User: What chemical problem does this site on the DUF72 domain-containing protein from Thermoprotei pose?

Reply: It combines a strand's backbone, which needs hydrogen-bond partners, with hydrophobic side chains and scattered charges. A binder must fit the greasy surface without stranding polar groups. All structures and outcomes here are computed, not measured.

User: The target sequence is: MIEFFSSIERDGLIIGWEPRGTWHEQVDQLRTIFTQLDIVHVVDVLRRKPVLITEPMYFRLHGIGGREVNYRYKYTDSDLRKLLSICREYLRDIREIYIMFNNMYMAEDAMRLKELAKLKGLEVR

The starting 90-residue minibinder is: MDLDVPVESLRDAFAVAMEWADERGVDDFVAEIHAPDGRLLFVFNRFRADGGIEATRLRTPDGRSIIVMHYRYDLAAADRPARVRVTPLR

Predicted starting complex, target first:
Amino acid sequence: MIEFFSSIERDGLIIGWEPRGTWHEQVDQLRTIFTQLDIVHVVDVLRRKPVLITEPMYFRLHGIGGREVNYRYKYTDSDLRKLLSICREYLRDIREIYIMFNNMYMAEDAMRLKELAKLKGLEVR
Amino acid sequence: MDLDVPVESLRDAFAVAMEWADERGVDDFVAEIHAPDGRLLFVFNRFRADGGIEATRLRTPDGRSIIVMHYRYDLAAADRPARVRVTPLR
Repeated sequence: MIEFFSSIERDGLIIGWEPRGTWHEQVDQLRTIFTQLDIVHVVDVLRRKPVLITEPMYFRLHGIGGREVNYRYKYTDSDLRKLLSICREYLRDIREIYIMFNNMYMAEDAMRLKELAKLKGLEVR
Repeated sequence: MDLDVPVESLRDAFAVAMEWADERGVDDFVAEIHAPDGRLLFVFNRFRADGGIEATRLRTPDGRSIIVMHYRYDLAAADRPARVRVTPLR
């Protein structure tokens, strides 16, 4: 993997990797890999923290519970408030965070997050 | 053994594919959604999809952004019933 990313031209592209399986447990190894390759740690931030901060950051949400994906999960208001709080902390140091919902209620939960963000002073642009 | 069934929405397709895979212990699969005319509409697996994305930029007062995204949710009436085909990759 490191050899592949090192061998390709990344002209203008931002590359991310979402580790899976037992990779989640290898925090020090992940930090080394992501730092050496200068790639985005794509992570489910409600399950685990990214191992480094990058510009931008990218979070994929796979529900809470289950092994790695709980597609049937509907995020609670508490989950969405926590997500927004986490994002705002990172935004103190970076400019952009991408959040992709990958659960059965993705459209509804995305809308609920947008409504919560508006209540907290963010604007749809 | 592949799955190939009609679906009325992307939500139904995702649910059917995930349920089929979970029941059989299949973690690694490709699911394809086709219109009645055979046109490929959407491709996904357990972790990601390749298809339409809805995106909304939320801007903080100091100019930082959260970009909230989800996969397109609806099939157009002309594309229904679609078919979802799930192929395990082993």

What does P61L do in a binder loop?

Reply: It scores far below the parent, the best design so far. P61 only grazes the target's G121, and the mutant has no reliable pose. Proline's rigid ring may set the loop's shape.

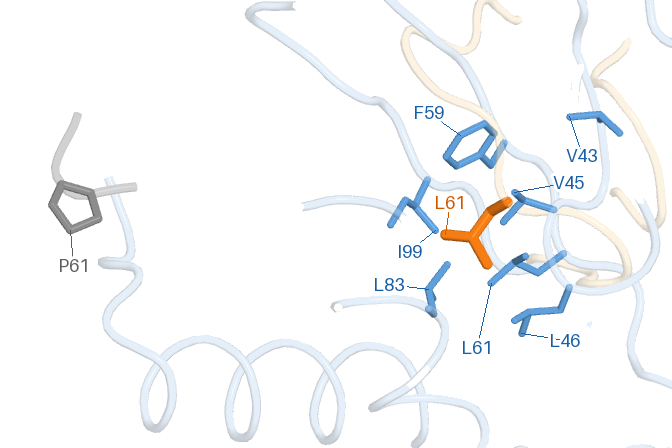
P61L on the parent's pose near target L46, F59 and L61, with the old side chain gray, the new one orange and target residues blue. In every panel, a dashed line is a polar contact in that particular model; a bond that most other predictions lack is treated as absent in the text.

User: And Y71W, on binder strand 5?

Reply: The calculation strongly disfavors it. The binder's tyrosine hydrogen-bonds to target R60 and rests against target M100 and M106. Tryptophan yields no dependable pose, perhaps because its larger ring fits poorly.

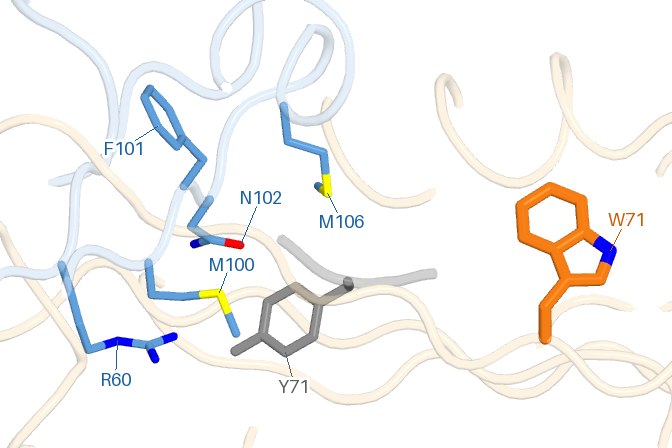
Y71W on the parent's pose, with target R60, M100 and M106.

User: What about reversing a loop charge with R48E?

Reply: It scores about level with the parent and is not kept. The arginine brushes target R60 and N102, while glutamate meets target M1 and sits near the like-charged E3. Binder R46 loses its backbone hydrogen bond to target N102, apparently at little net cost.

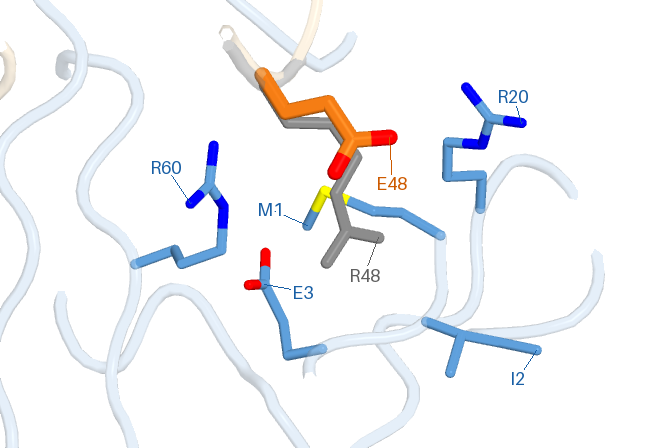
R48E with target M1, E3 and R60.

User: How does A21V fare in helix 1?

Reply: It is predicted to stabilize the complex greatly and becomes the parent. Neither side chain steadily touches the target. Elsewhere, binder R11 gains target Y105, and binder F14 gains target N102 and N103. Binder D27 loses its salt bridge to target R67, and binder R46 leaves target V69 and N102. Valine may reseat the helix through packing within the binder.

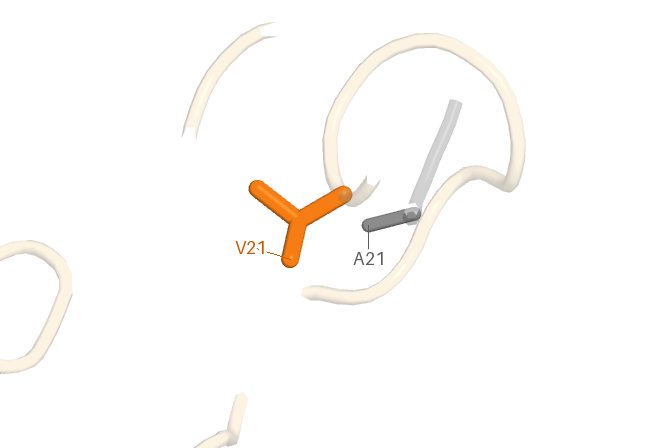
A21V, old binder overlaid on the new pose, with no target residue close enough to draw.

User: What follows from the loop mutation F47D?

Reply: It is computed to be highly unfavorable. In this parent, F47 only skims target R60. Aspartate forms a salt bridge with target R20, but binder F14 loses target N102 and N103, and binder A15 loses target R72. Disturbing the helix may cost more than the ion pair supplies.

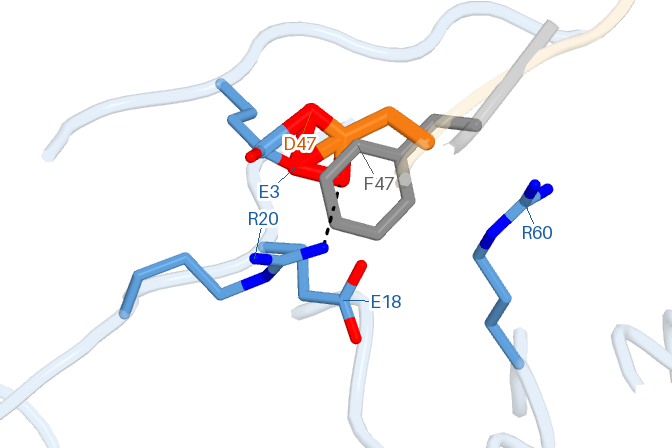
F47D, old binder overlaid on the new pose, with target R20 and R60.

User: What if Y71F removes a hydroxyl?

Reply: The mutant scores far below the parent. Binder Y71 lies against target M100 and M106, and phenylalanine leaves the pose uncertain. This parent shows no steady hydrogen bond from that tyrosine to the target, so the contacts do not explain the loss.

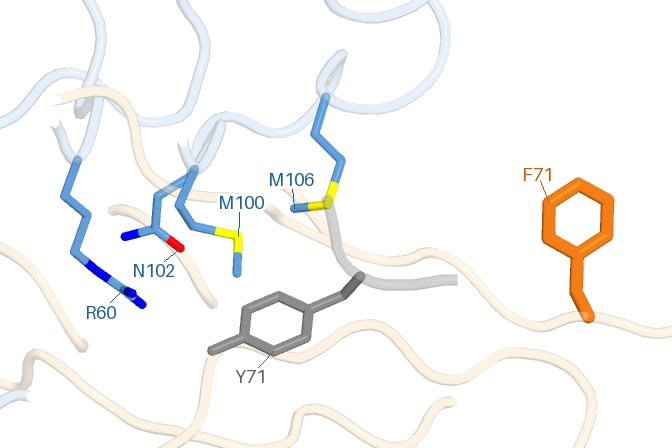
Y71F on the parent's pose, with target R60, M100 and M106.

User: How about R64K, on strand 5?

Reply: It is strongly disfavored by the calculation. Arginine hydrogen-bonds to the backbone of target L91 and I94. Lysine still lies against target L91 and R95 but bonds to L91 and R92, while binder F14 loses target N102, N103 and M104. Arginine's broad guanidinium group may matter beyond its charge.

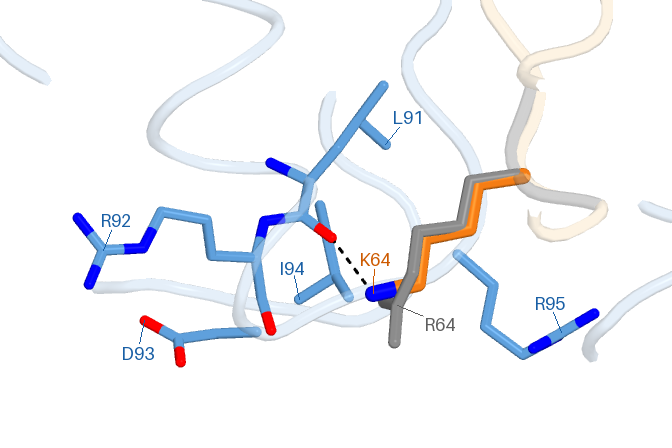
R64K with target L91, R92, I94 and R95.

User: And V30E, on strand 2?

Reply: It is predicted to destabilize the complex severely. Neither residue has a steady target contact. Binder M18 and D22 gain bonds to target R72, but binder A15 loses that residue and F14 loses target N102 and N103. The charge may upset the binder's own packing.

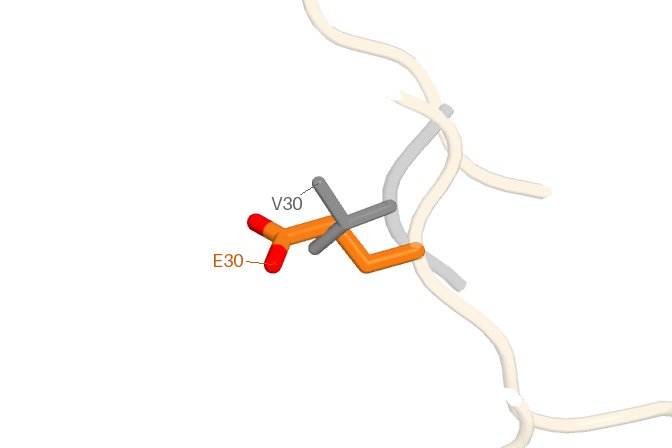
V30E, old binder overlaid on the new pose, with no target residue in range.

User: What does the hydrophobic swap F47L do?

Reply: It also scores far below the parent. Leucine trades a faint contact with target R60 for packing against target M1. That hardly explains the drop, though with F47D it suggests the ring helps shape the binder's loop.

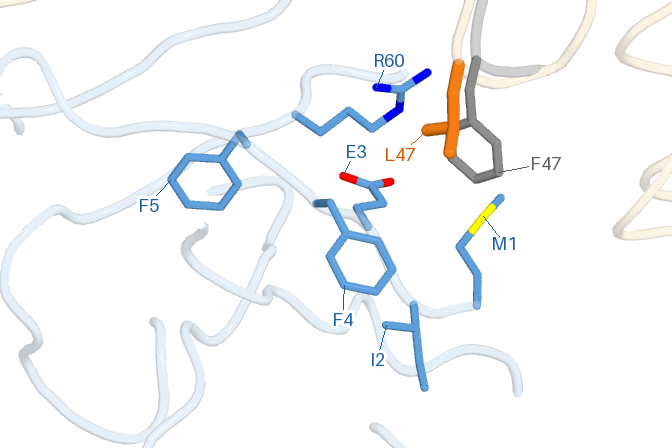
F47L with target M1, E3 and R60.

User: And H34F together with F47D?

Reply: The pair is computed to be unfavorable. Binder position 34, on strand 2, has no steady target contact either way. D47 again pairs with target R20, and the same helix contacts disappear. The loss is smaller than with F47D alone, so H34F may partly compensate.

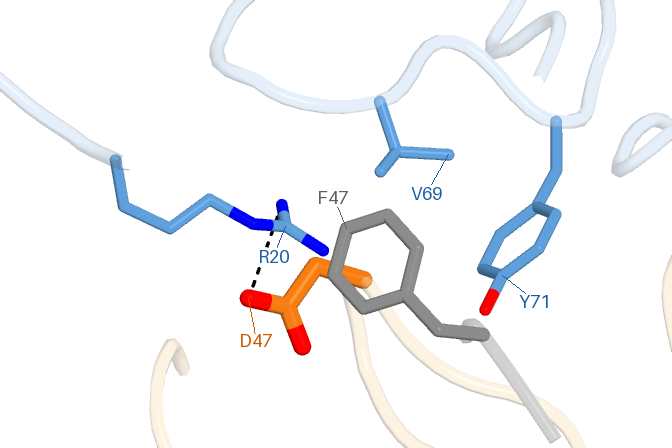
F47D in the double mutant, old binder overlaid on the new pose, with target R20, V69 and Y71.

User: What happens with D22R in helix 1?

Reply: The calculation disfavors it heavily. Aspartate hydrogen-bonds to and packs against the target's Y71, whereas arginine finds no steady partner. The pose moves, and binder R11 loses target M104, Y105 and E108. The short acid probably helps position the helix.

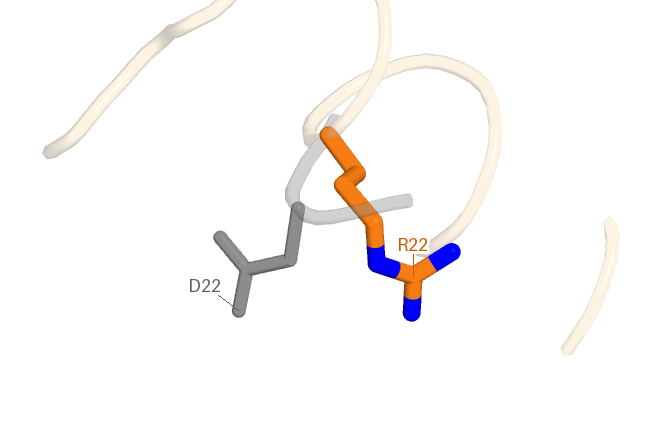
D22R, old binder overlaid on the new pose, with no target residue in range.

User: How does the loop take R46L?

Reply: The mutant scores far below the parent. R46 sits near the like-charged target R20 and makes a backbone hydrogen bond with target R60. Leucine instead engages target V69 and N102 in a shifted pose, and binder R11 loses its salt bridge to target E108. That rearrangement may outweigh any relief of repulsion.

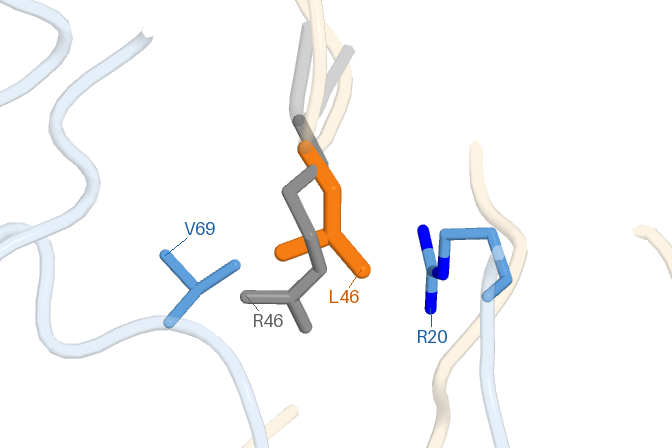
R46L, old binder overlaid on the new pose, with target R20 and V69.

User: And I53K, on strand 4?

Reply: It is predicted to be strongly destabilizing. Isoleucine packs against target M100, and with lysine no trustworthy pose emerges. A charge plausibly suits this nonpolar contact poorly.

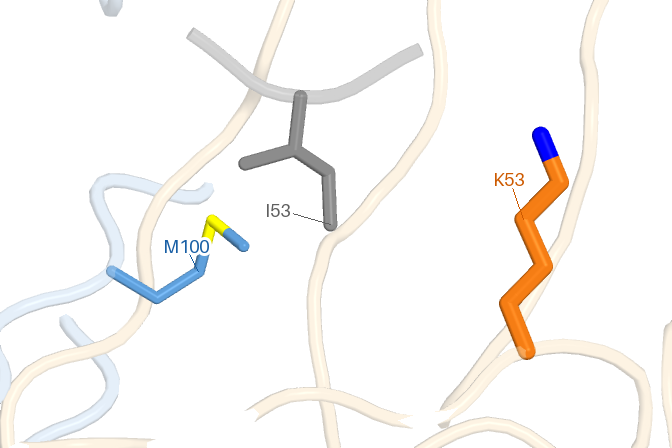
I53K on the parent's pose, with target M100.

User: What about two acids, R46E and R59D?

Reply: Together they are computed to be very unfavorable. The binder shifts, and both positions lose steady contact, including R46's bond to target R60 and the backbone pairing of R59, on strand 4, with target E123. Neither mutation can be blamed alone.

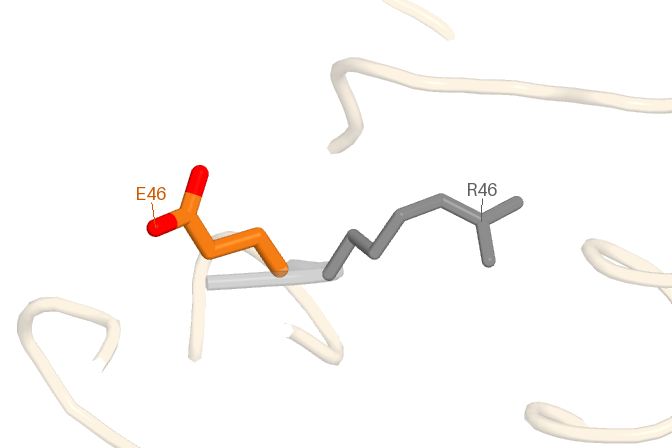
R46E in the double mutant, old binder overlaid on the new pose, with no target residue in range.

User: And R46M with T60W?

Reply: The calculation is roughly indifferent, so the parent stays. M46 keeps the backbone bond to target R60. On strand 4, T60 touches only target L122, while tryptophan also reaches L84, R88 and L91. However, binder D22 loses target Y71 and binder L58 loses target L122, so gains and losses may cancel.

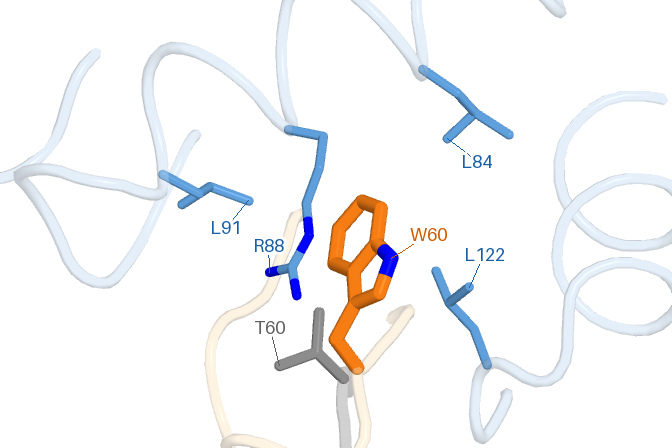
T60W in the double mutant, with target L84, R88, L91 and L122.

User: What comes of E19M with R64F?

Reply: The pair scores far below the parent, with no credible pose. It removes both the salt bridge from helix residue E19 to target R72 and the side chain that bonds to the backbone of target L91 and I94. Either loss could be responsible.

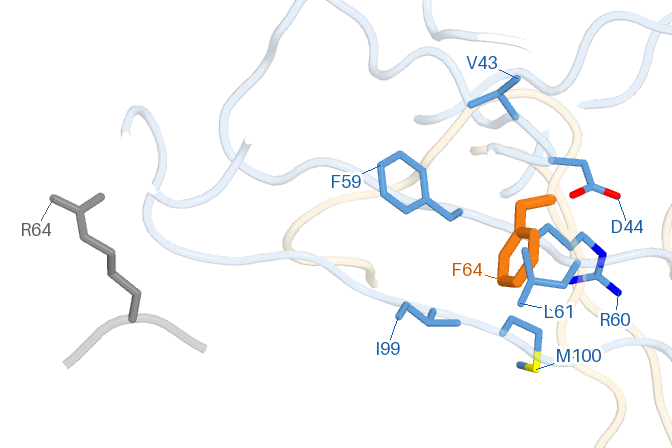
R64F in the double mutant on the parent's pose, with target F59, R60 and I99.

User: How do I33V and A77V fare together?

Reply: They are favored by the calculation, and both carry forward. Binder position 33 is on strand 2 and 77 is in a loop, and neither steadily touches the target before or after. The contacts do not explain the gain or show which mutation supplies it.

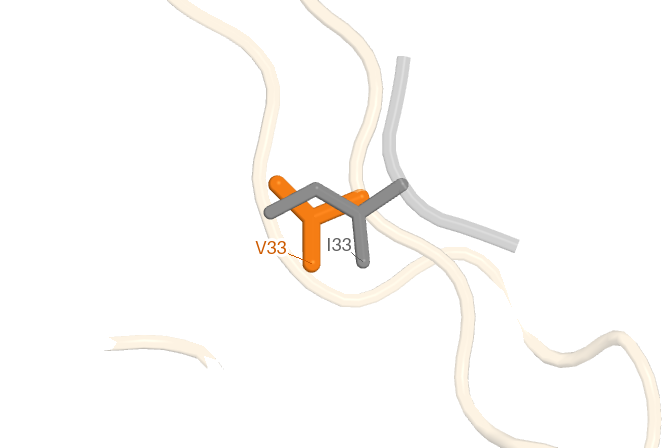
I33V in the double mutant, with no target residue in range.

User: And R11K with L75Y?

Reply: This mutant is computed to be highly unfavorable. In the helix, lysine retains arginine's packing against target M104 and Y105 and its salt bridge to E108. In the loop, tyrosine loses leucine's slight touch on target A107. So small a change in contacts leaves the cause unclear.

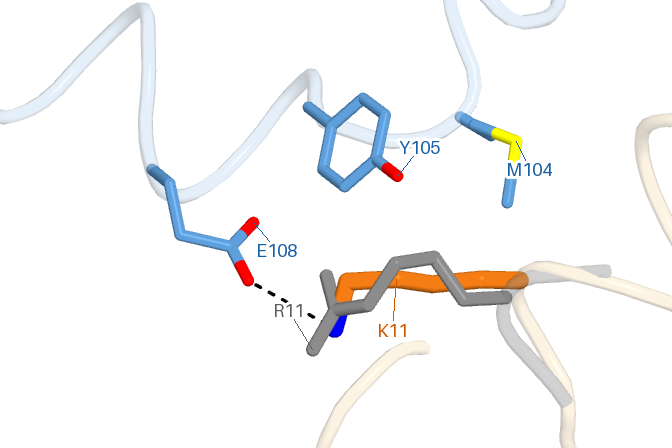
R11K in the double mutant, with target M104, Y105 and E108.

User: What does R64L do?

Reply: It is predicted to destabilize the complex greatly, and no reliable pose is found. Leucine's side chain cannot hydrogen-bond to the backbone of target L91 and I94. With the lysine and phenylalanine mutants, this suggests a need for arginine's particular geometry.

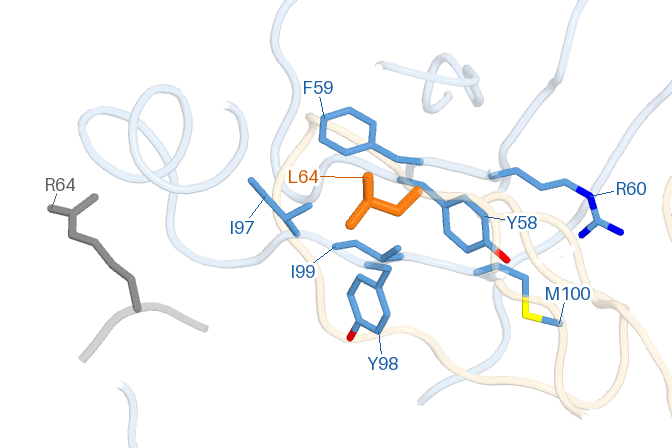
R64L on the parent's pose, with target Y58, I97 and I99.

User: Which design is best overall?

Reply: The one carrying A21V, I33V and A77V, which scores far above the start and has a confidently predicted interface. Its sequence is: MDLDVPVESLRDAFAVAMEWVDERGVDDFVAEVHAPDGRLLFVFNRFRADGGIEATRLRTPDGRSIIVMHYRYDLAVADRPARVRVTPLR

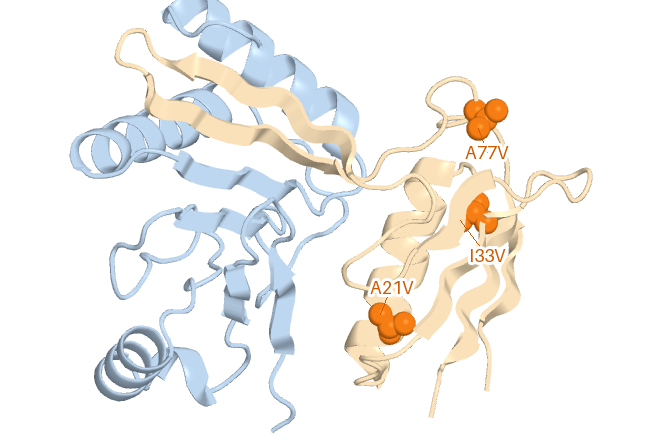
The final complex, with the target pale blue, the binder pale orange and side chains that differ from the start as orange spheres.

User: What does this target want from a binder?

Reply: The predictions favor backbone pairing: binder S65, I67 and M69 with the target's R95 to F101 stretch, and binder R57 and R59 with target R125 and E123. Nonpolar binder side chains cover the adjoining surface, with I53 on target M100, L58 on A117 and L122, I66 on C87 and L91, and V68 on F101 and L113. The calculation prefers arginine at binder 64, tyrosine at 71 and the loop residues F47 and P61.

On the binder's helix, it favors F14 against target N102 to M104 and M106, and aspartate at 22 against target Y71, with salt bridges from R11 to target E108 and from D12 and E19 to target R72. The retained valines make no steady target contact, which suggests the binder's own packing matters too.

The predictions argue against adding charge at binder 30 or 53, assuming similar side chains are interchangeable, and gaining a contact at the expense of the helix's fit.